Mutations in a minibinder against a bacterial DNA methyltransferase

The target is a bacterial DNA methyltransferase, or possibly one domain of it.

Target sequence: MRGAKESKTKRARNLRSASTDAEGTLWYRLRARRLNGYKFVRQEPIGPYTVDFICREQRLVIEVDGGQHADSQPDAIRDKWLVDHNYRVLRFWNNDVTSNLVGVLETILTTLAEAPPHPDR

Starting binder sequence: MTLAEKIFEYFVEKAKTYNEAMDIIDELLRLVEKEGKELGLSDEEIERRMDIYHAIAQKALRSFRDYLRAQ

In silico complex, binder last:
Amino acid sequence: MRGAKESKTKRARNLRSASTDAEGTLWYRLRARRLNGYKFVRQEPIGPYTVDFICREQRLVIEVDGGQHADSQPDAIRDKWLVDHNYRVLRFWNNDVTSNLVGVLETILTTLAEAPPHPDR
Amino acid sequence: MTLAEKIFEYFVEKAKTYNEAMDIIDELLRLVEKEGKELGLSDEEIERRMDIYHAIAQKALRSFRDYLRAQ
């Protein structure tokens, strides 16, 4: 692991703070059925993974990524597993949430309005 | 002490993880909504109060995340 200390450590801390802000910002809109009455649960175990948010009734998983250009190898494997098990996955970058929350919520609502995947598949 | 500092101290006392601190924020927001309804505030006024408390709680949550990393 890199031992960067002064300015890199401060910058890394600021980026992680922005990631925290995005997850908290989105959850504030999803919690307590605030988005058109849909029930979302936070940090829910699904198979071998823990997902950021899920609406089980609609089989919709929402993931908020820590960086816009982060390498997504583990994310791709996780997403494929979820899709193979009949979950729909929406993945948003932190800056999408912080800079275009309306667009993020519209995408979520549009997806929720579609029929969910059948659980027997 | 500011409200953000009071919330941070409460996280240090009651939460062992970031996720538990988020659960505390959920309860705080529920109580803000309940109080607004009891006071007869409009939905818009309640939402404004919740926005304010959420912003304060998010500040405390950022400090708490840094606290946990320093452990």

All structures and changes in binding described here are computational predictions, and none has been confirmed by measurement.

1. Leu61, on the binder's third helix, only grazes target Thr20. Does L61N make this a weaker binder? Yes, it is predicted to be weaker than the starting design, which remains the baseline. The variant cannot be placed reliably on the target. So faint a contact hardly explains the loss, but asparagine is polar and a poor helix former, so it may unsettle the binder's own packing.

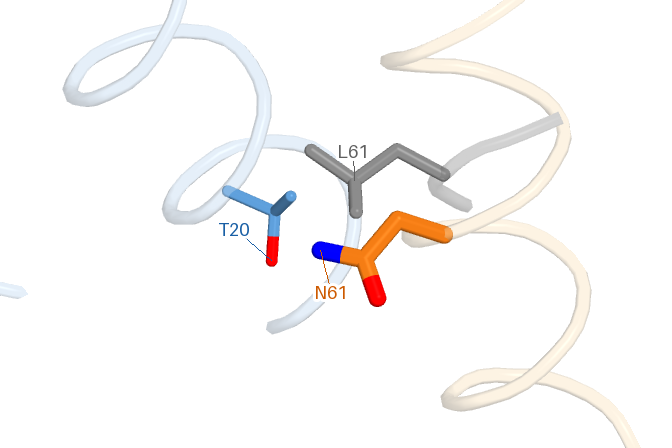
L61N near target Thr20, overlaid on the baseline pose, with the old side chain in gray, the new one in orange and the target's residues in blue. Dashes in these pictures mark polar contacts in a single prediction; some don't hold up in repeat predictions, and the text doesn't count them.

2. Leu29, on the binder's second helix, rests against target Tyr28 and Arg31. Would you expect L29S to destabilise the complex? Yes, the complex is predicted to be less stable, and no dependable binding mode emerges. Serine is probably too small and polar to cover the tyrosine ring and the arginine's hydrocarbon stem as leucine does.

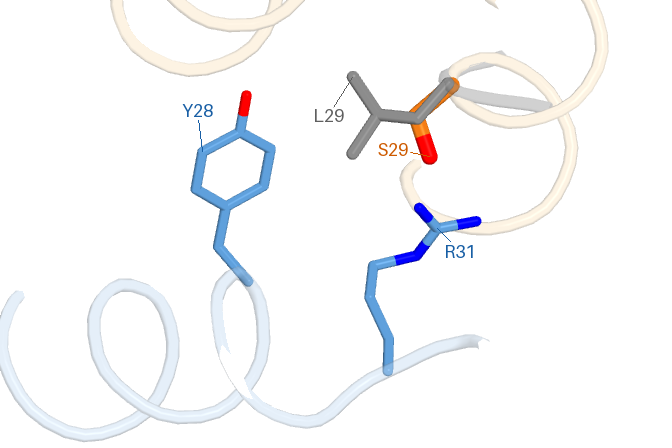
L29S with target Tyr28 and Arg31, overlaid on the baseline pose.

3. L61A trims the binder leucine that brushes target Thr20 down to a methyl group. Is it predicted to strengthen or weaken binding? It is predicted to weaken it, and the binder's placement becomes uncertain. Alanine suits a helix well, so the likelier problem, shared with asparagine, is the loss of leucine's nonpolar bulk.

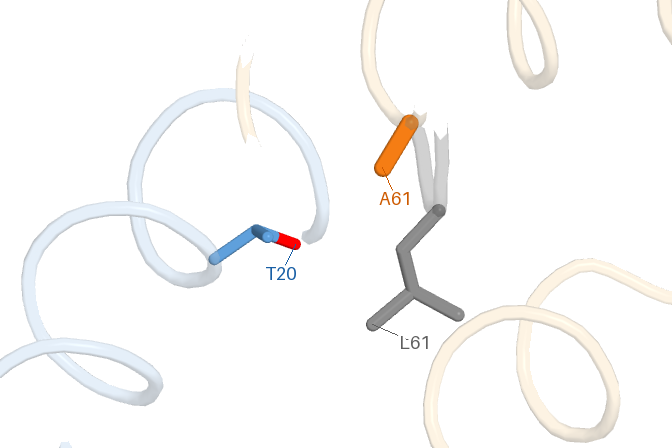
L61A beside target Thr20.

4. Asn19, on the binder's second helix, hydrogen bonds to target Arg42 and lies against target Gln43. Would the binder bind better or worse after N19Q? Worse, according to the prediction, which offers no trustworthy view of the new contacts. Glutamine keeps the amide but holds it one carbon farther out, which may spoil its fit against this strand of the target.

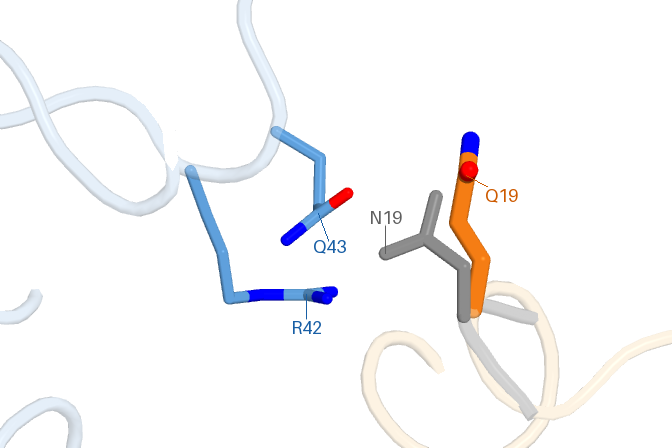
N19Q with target Arg42 and Gln43, overlaid on the baseline pose.

5. N19T puts threonine in place of the same binder asparagine, which meets target Arg42 and Gln43. Does it make the binder weaker? Yes, predicted binding is weaker, with no well-defined arrangement of the complex. Threonine can hydrogen bond too, but its short, branched side chain probably cannot reproduce the geometry of the amide.

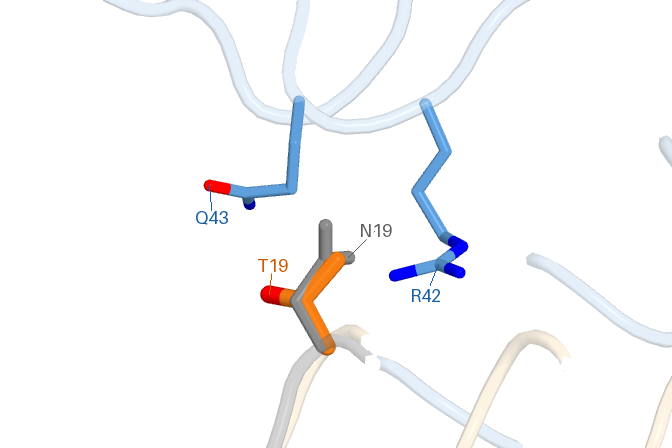
N19T with target Arg42 and Gln43, overlaid on the baseline pose.

6. Arg65, on the binder's third helix, leans on target Thr20. Would you expect R65V to destabilise the complex? Yes, the modelled complex is likely destabilised, and the baseline is unchanged. The valine's contacts cannot be assigned with confidence. In this design, the binder may depend on the reach of arginine to keep its contact with Thr20.

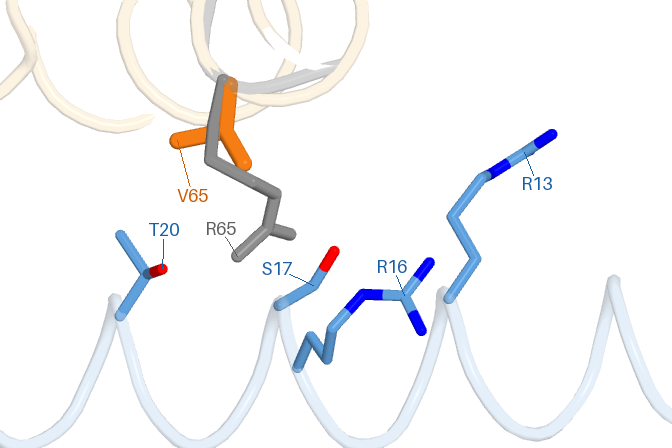
R65V with target Arg13, Arg16, Ser17 and Thr20, overlaid on the baseline pose.

7. Glu47, early in the binder's third helix, forms a salt bridge with Arg34 in a target loop. Is E47Y predicted to strengthen or weaken binding? It is predicted to weaken it, leaving the binder without a clear position on the target. A neutral tyrosine cannot form that salt bridge, which is a plausible cause.

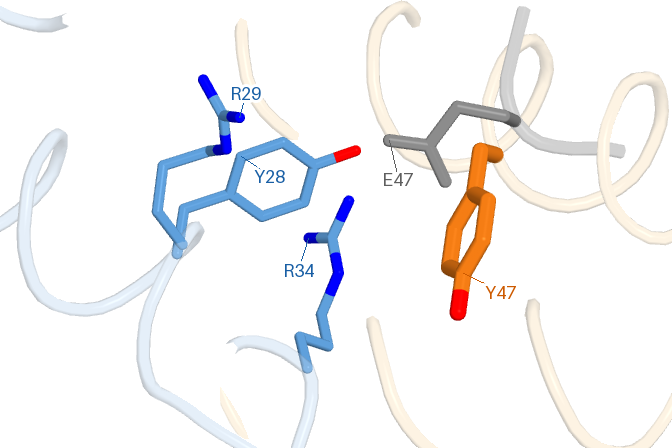
E47Y with target Tyr28, Arg29 and Arg34.

8. Arg30, on the binder's second helix, makes only marginal contact with target Arg31. Would the binder bind better or worse after R30D? Far better, by prediction, and this variant becomes the baseline. Asp30 forms a salt bridge with Arg31, while binder Arg62 loses its close packing against target Asp21. The gain probably comes from turning a repulsion between neighbouring positive charges into an attraction.

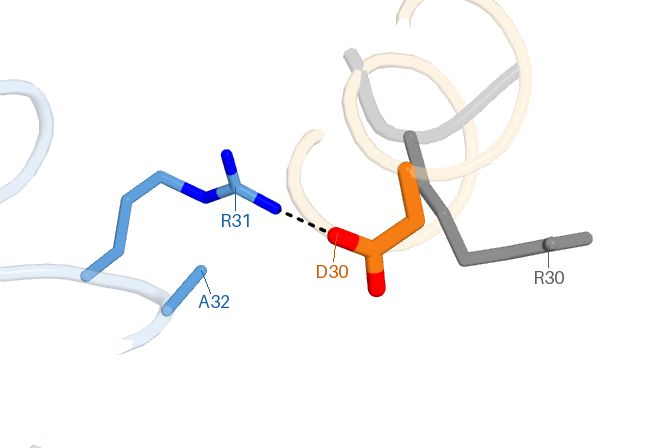
R30D with target Arg31 and Ala32.

9. With Asp30 in place, binder Arg65 only skims target Thr20. Does R65V make this baseline a weaker binder? No, it is predicted to make a stronger one, and R30D/R65V is carried forward. Val65 itself just brushes target Arg16 and Thr20, but hydrogen bonds appear elsewhere: binder Tyr18 reaches target Glu23, and binder His54 and Gln58 reach the backbone of target Gly24 and Thr20, respectively. This reverses the outcome of trial 6. Perhaps, once the arginine contributes little packing, removing its bulk and charge near Arg16 lets the helices settle more closely.

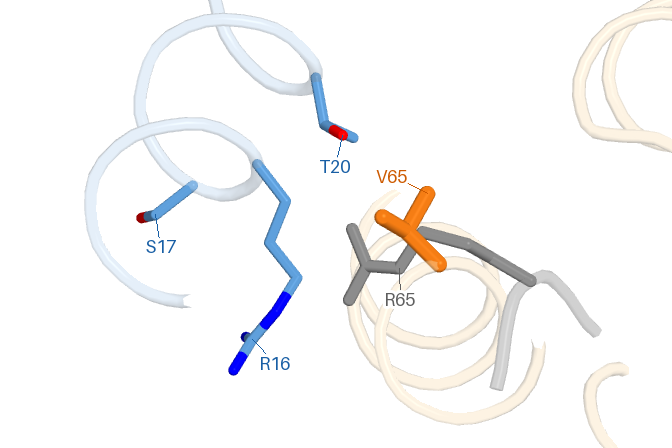
R65V with target Arg16, Ser17 and Thr20.

10. L29Q places an amide where the binder's leucine lies against target Tyr28 and Arg31. Would you expect it to destabilise the complex? Yes, the predicted loss of stability is large, and no reliable docking is found. Glutamine is much nearer to leucine in size than serine is, which suggests that this position needs nonpolar character as well as volume.

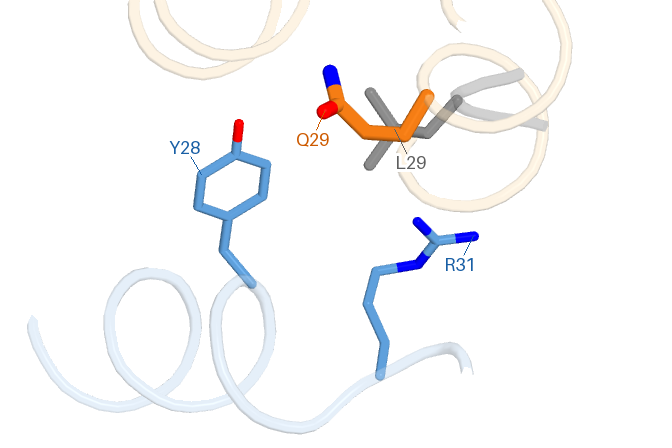
L29Q with target Tyr28 and Arg31.

11. Asp51, on the binder's third helix, is hydrogen bonded to target Tyr28, partly through backbone atoms. Is D51P predicted to strengthen or weaken binding? It is predicted to weaken it greatly, and the resulting contacts are too uncertain to describe. Proline has neither a polar side chain nor a backbone NH, so it probably both disrupts this bonding and distorts the helix that carries binder Met50 and His54 to the same tyrosine.

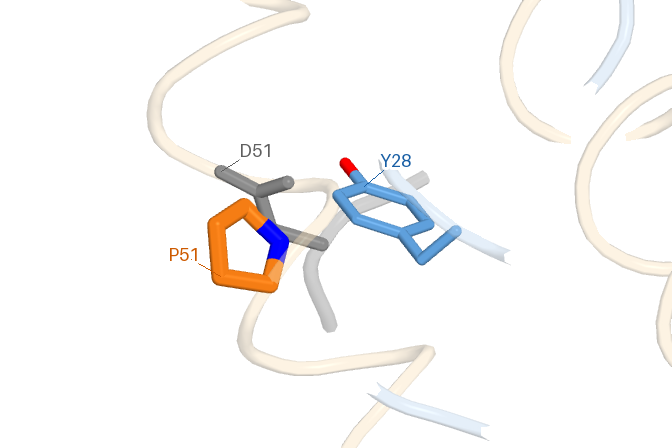
D51P beside target Tyr28.

12. L29W brings a large aromatic ring to the spot where binder Leu29 meets target Tyr28 and Arg31. Would the binder bind better or worse? Far worse, in the prediction, with no convincing fit to the target. Tryptophan is hydrophobic but probably too bulky here. Together with serine and glutamine, it points to a need for a medium-sized nonpolar side chain.

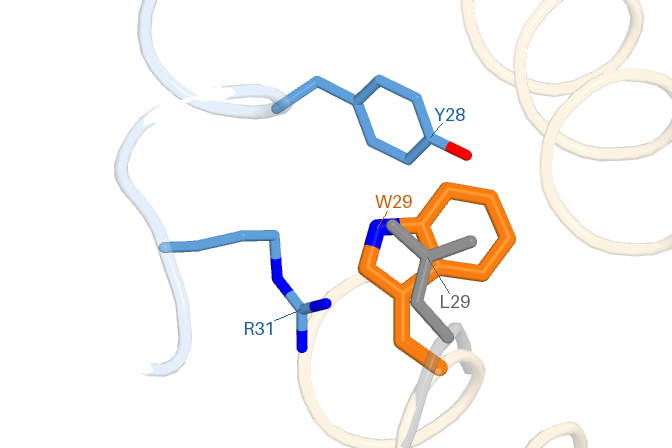
L29W with target Tyr28 and Arg31, overlaid on the baseline pose.

13. Asp26, on the binder's second helix, sits against target Trp27 and hydrogen bonds to it. It also forms salt bridges with target Arg31 and Arg42, and a backbone hydrogen bond with Arg31. Does D26E make the binder weaker? Yes, it is computed to be far weaker, and its orientation on the target is left in doubt. Since the charge is unchanged, the extra carbon probably pushes the carboxylate out of the position where it can serve all these partners.

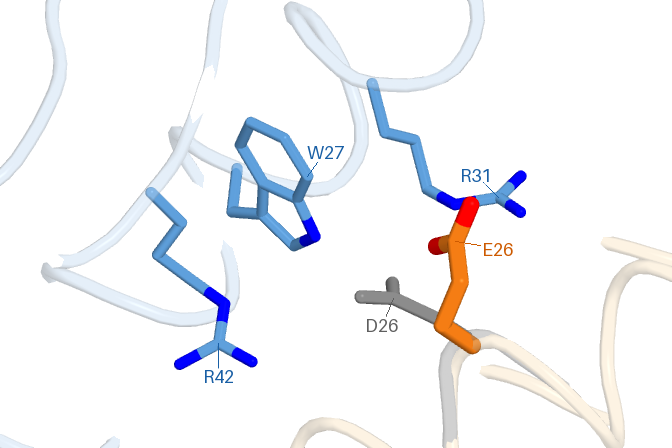
D26E with target Trp27, Arg31 and Arg42, overlaid on the baseline pose.

14. Tyr18, on the binder's second helix, hydrogen bonds to target Glu23. Would you expect Y18L to destabilise the complex? Yes, it is predicted to be far less stable. Leu18 and binder Val65 now press against target Thr20, but the bond to Glu23 is gone. Binder Met22 also loses its packing with target Trp27, binder Gln58 loses its bond to the Thr20 backbone, and binder Arg69 no longer holds its charge close to target Arg16. The new packing and eased repulsion apparently cannot make up for the lost hydrogen bonds and tryptophan contact.

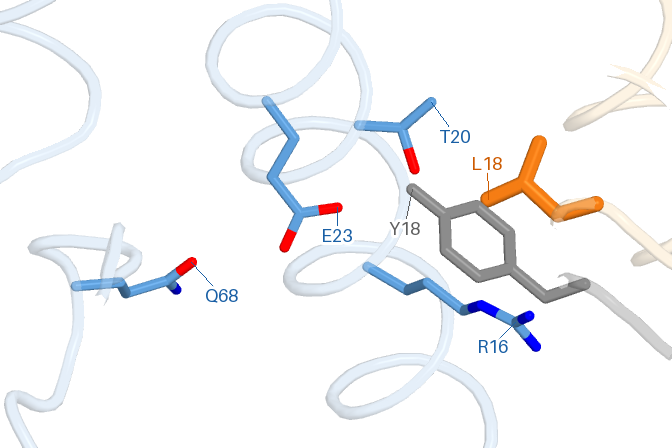
Y18L with target Arg16, Thr20, Glu23 and Gln68.

15. Asp66, late in the binder's third helix, forms a salt bridge with target Arg16. Is D66E predicted to strengthen or weaken binding? Neither; predicted binding stays about the same, and the baseline keeps Asp66. Glu66 makes no consistent contact with the target. This salt bridge may therefore be worth little, or a negative charge in the vicinity may be enough.

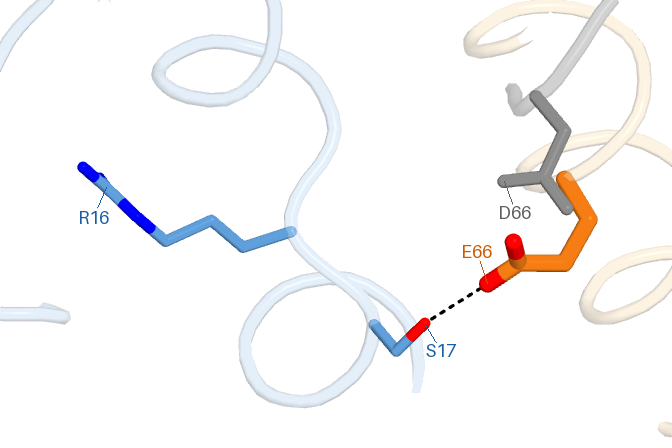
D66E with target Arg16 and Ser17.

16. D26L gives a nonpolar side chain of similar shape to the binder position that engages target Trp27, Arg31 and Arg42. Would the binder bind better or worse? It is expected to bind far worse, and no credible model of the complex results. Leucine's side chain can form neither salt bridges nor hydrogen bonds. Taken with D26E, this suggests that the site needs both the charge and the short reach of aspartate.

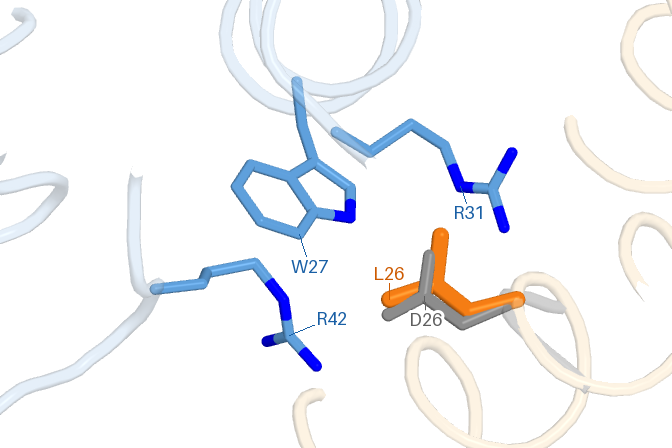
D26L with target Trp27, Arg31 and Arg42, overlaid on the baseline pose.

17. Binder Asn19 still hydrogen bonds to target Arg42 and rests on target Gln43. Does N19K make the binder weaker? Yes, predicted binding is far weaker. Lys19 gives up those contacts and brings a positive charge close to Arg42, while binder Met22 loses its packing against target Trp27. Repulsion probably adds to the cost of losing asparagine's fit, which neutral glutamine and threonine also seem unable to match.

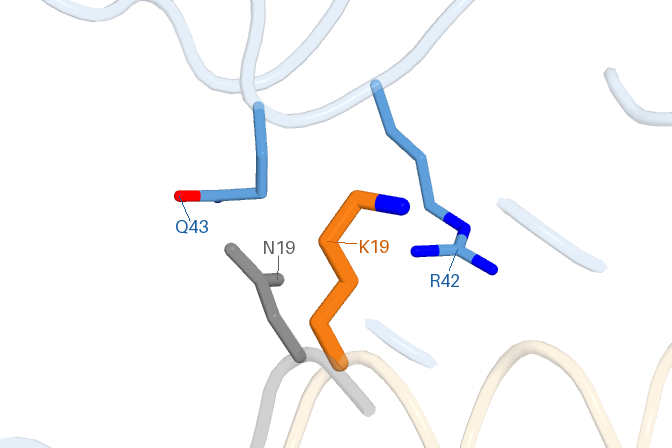
N19K with target Arg42 and Gln43.

18. Arg69, near the end of the binder's third helix, lies against target Arg16 with their charges close together. Would you expect R69D to destabilise the complex? No, the complex is predicted to be stabilised, and the variant becomes the baseline. Asp69 keeps the close contact with Arg16 and adds a salt bridge, although binder Gln58 no longer rests on target Gly24. As at binder position 30, exchanging repulsion for attraction is the likely reason.

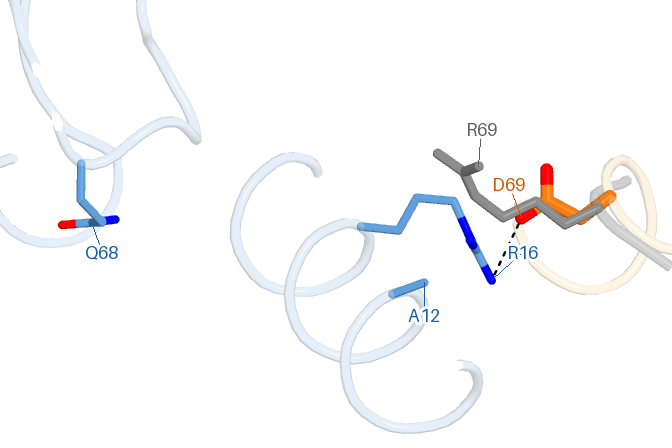
R69D with target Ala12, Arg16 and Gln68.

The best design of the series is R30D/R65V/R69D. It is predicted to bind far better than the starting design, and its interface is modelled with confidence.

Final binder sequence: MTLAEKIFEYFVEKAKTYNEAMDIIDELLDLVEKEGKELGLSDEEIERRMDIYHAIAQKALRSFVDYLDAQ

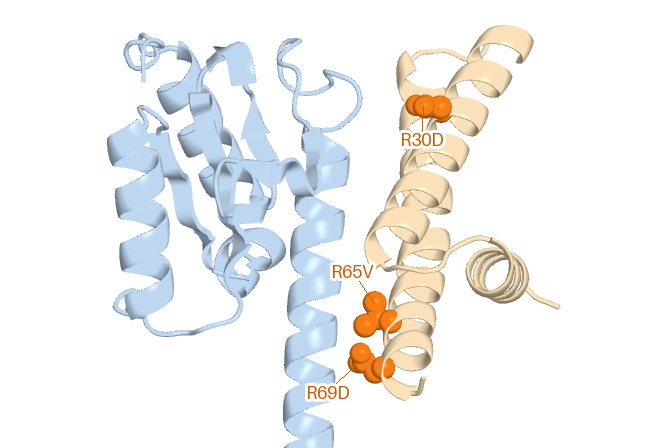
The whole final complex, with the target in pale blue, the binder in pale orange and the side chains of R30D/R65V/R69D as orange spheres.

What does this target want from a binder? The predictions favor acidic side chains facing its arginines: binder Asp23 and Asp26 at target Arg42, binder Asp26 and Asp30 at target Arg31, binder Glu47 at target Arg34, and binder Asp69 at target Arg16. The preference is local, since binder Arg62 pairs with target Asp21. Side-chain length matters greatly at binder position 26, where aspartate is favored, whereas position 66 accepts either acid.

They also favor close packing around target Trp27 and Tyr28, supplied by binder Met22, Leu29, Met50 and His54, with hydrogen bonds from binder Asp26 and Asp51. Leucine outranks every replacement tried at binder positions 29 and 61. Nearby polar groups appear to need an exact fit, with binder Tyr18 reaching target Glu23 and binder Asn19 meeting target Arg42 and Gln43. Valine is favored at binder position 65 with Asp30 present, but not in the starting design, so a mutation is best judged in the sequence that will carry it.

The predictions argue against placing positive charges beside target Arg16, Arg31 or Arg42. On the binder, they also disfavor removing the acid at position 26 or 47, putting polar or oversized residues at 29, and putting proline into the helix at 51. Even seemingly mild exchanges such as N19Q and D26E lower predicted binding, probably because the shorter side chain already fits its partners.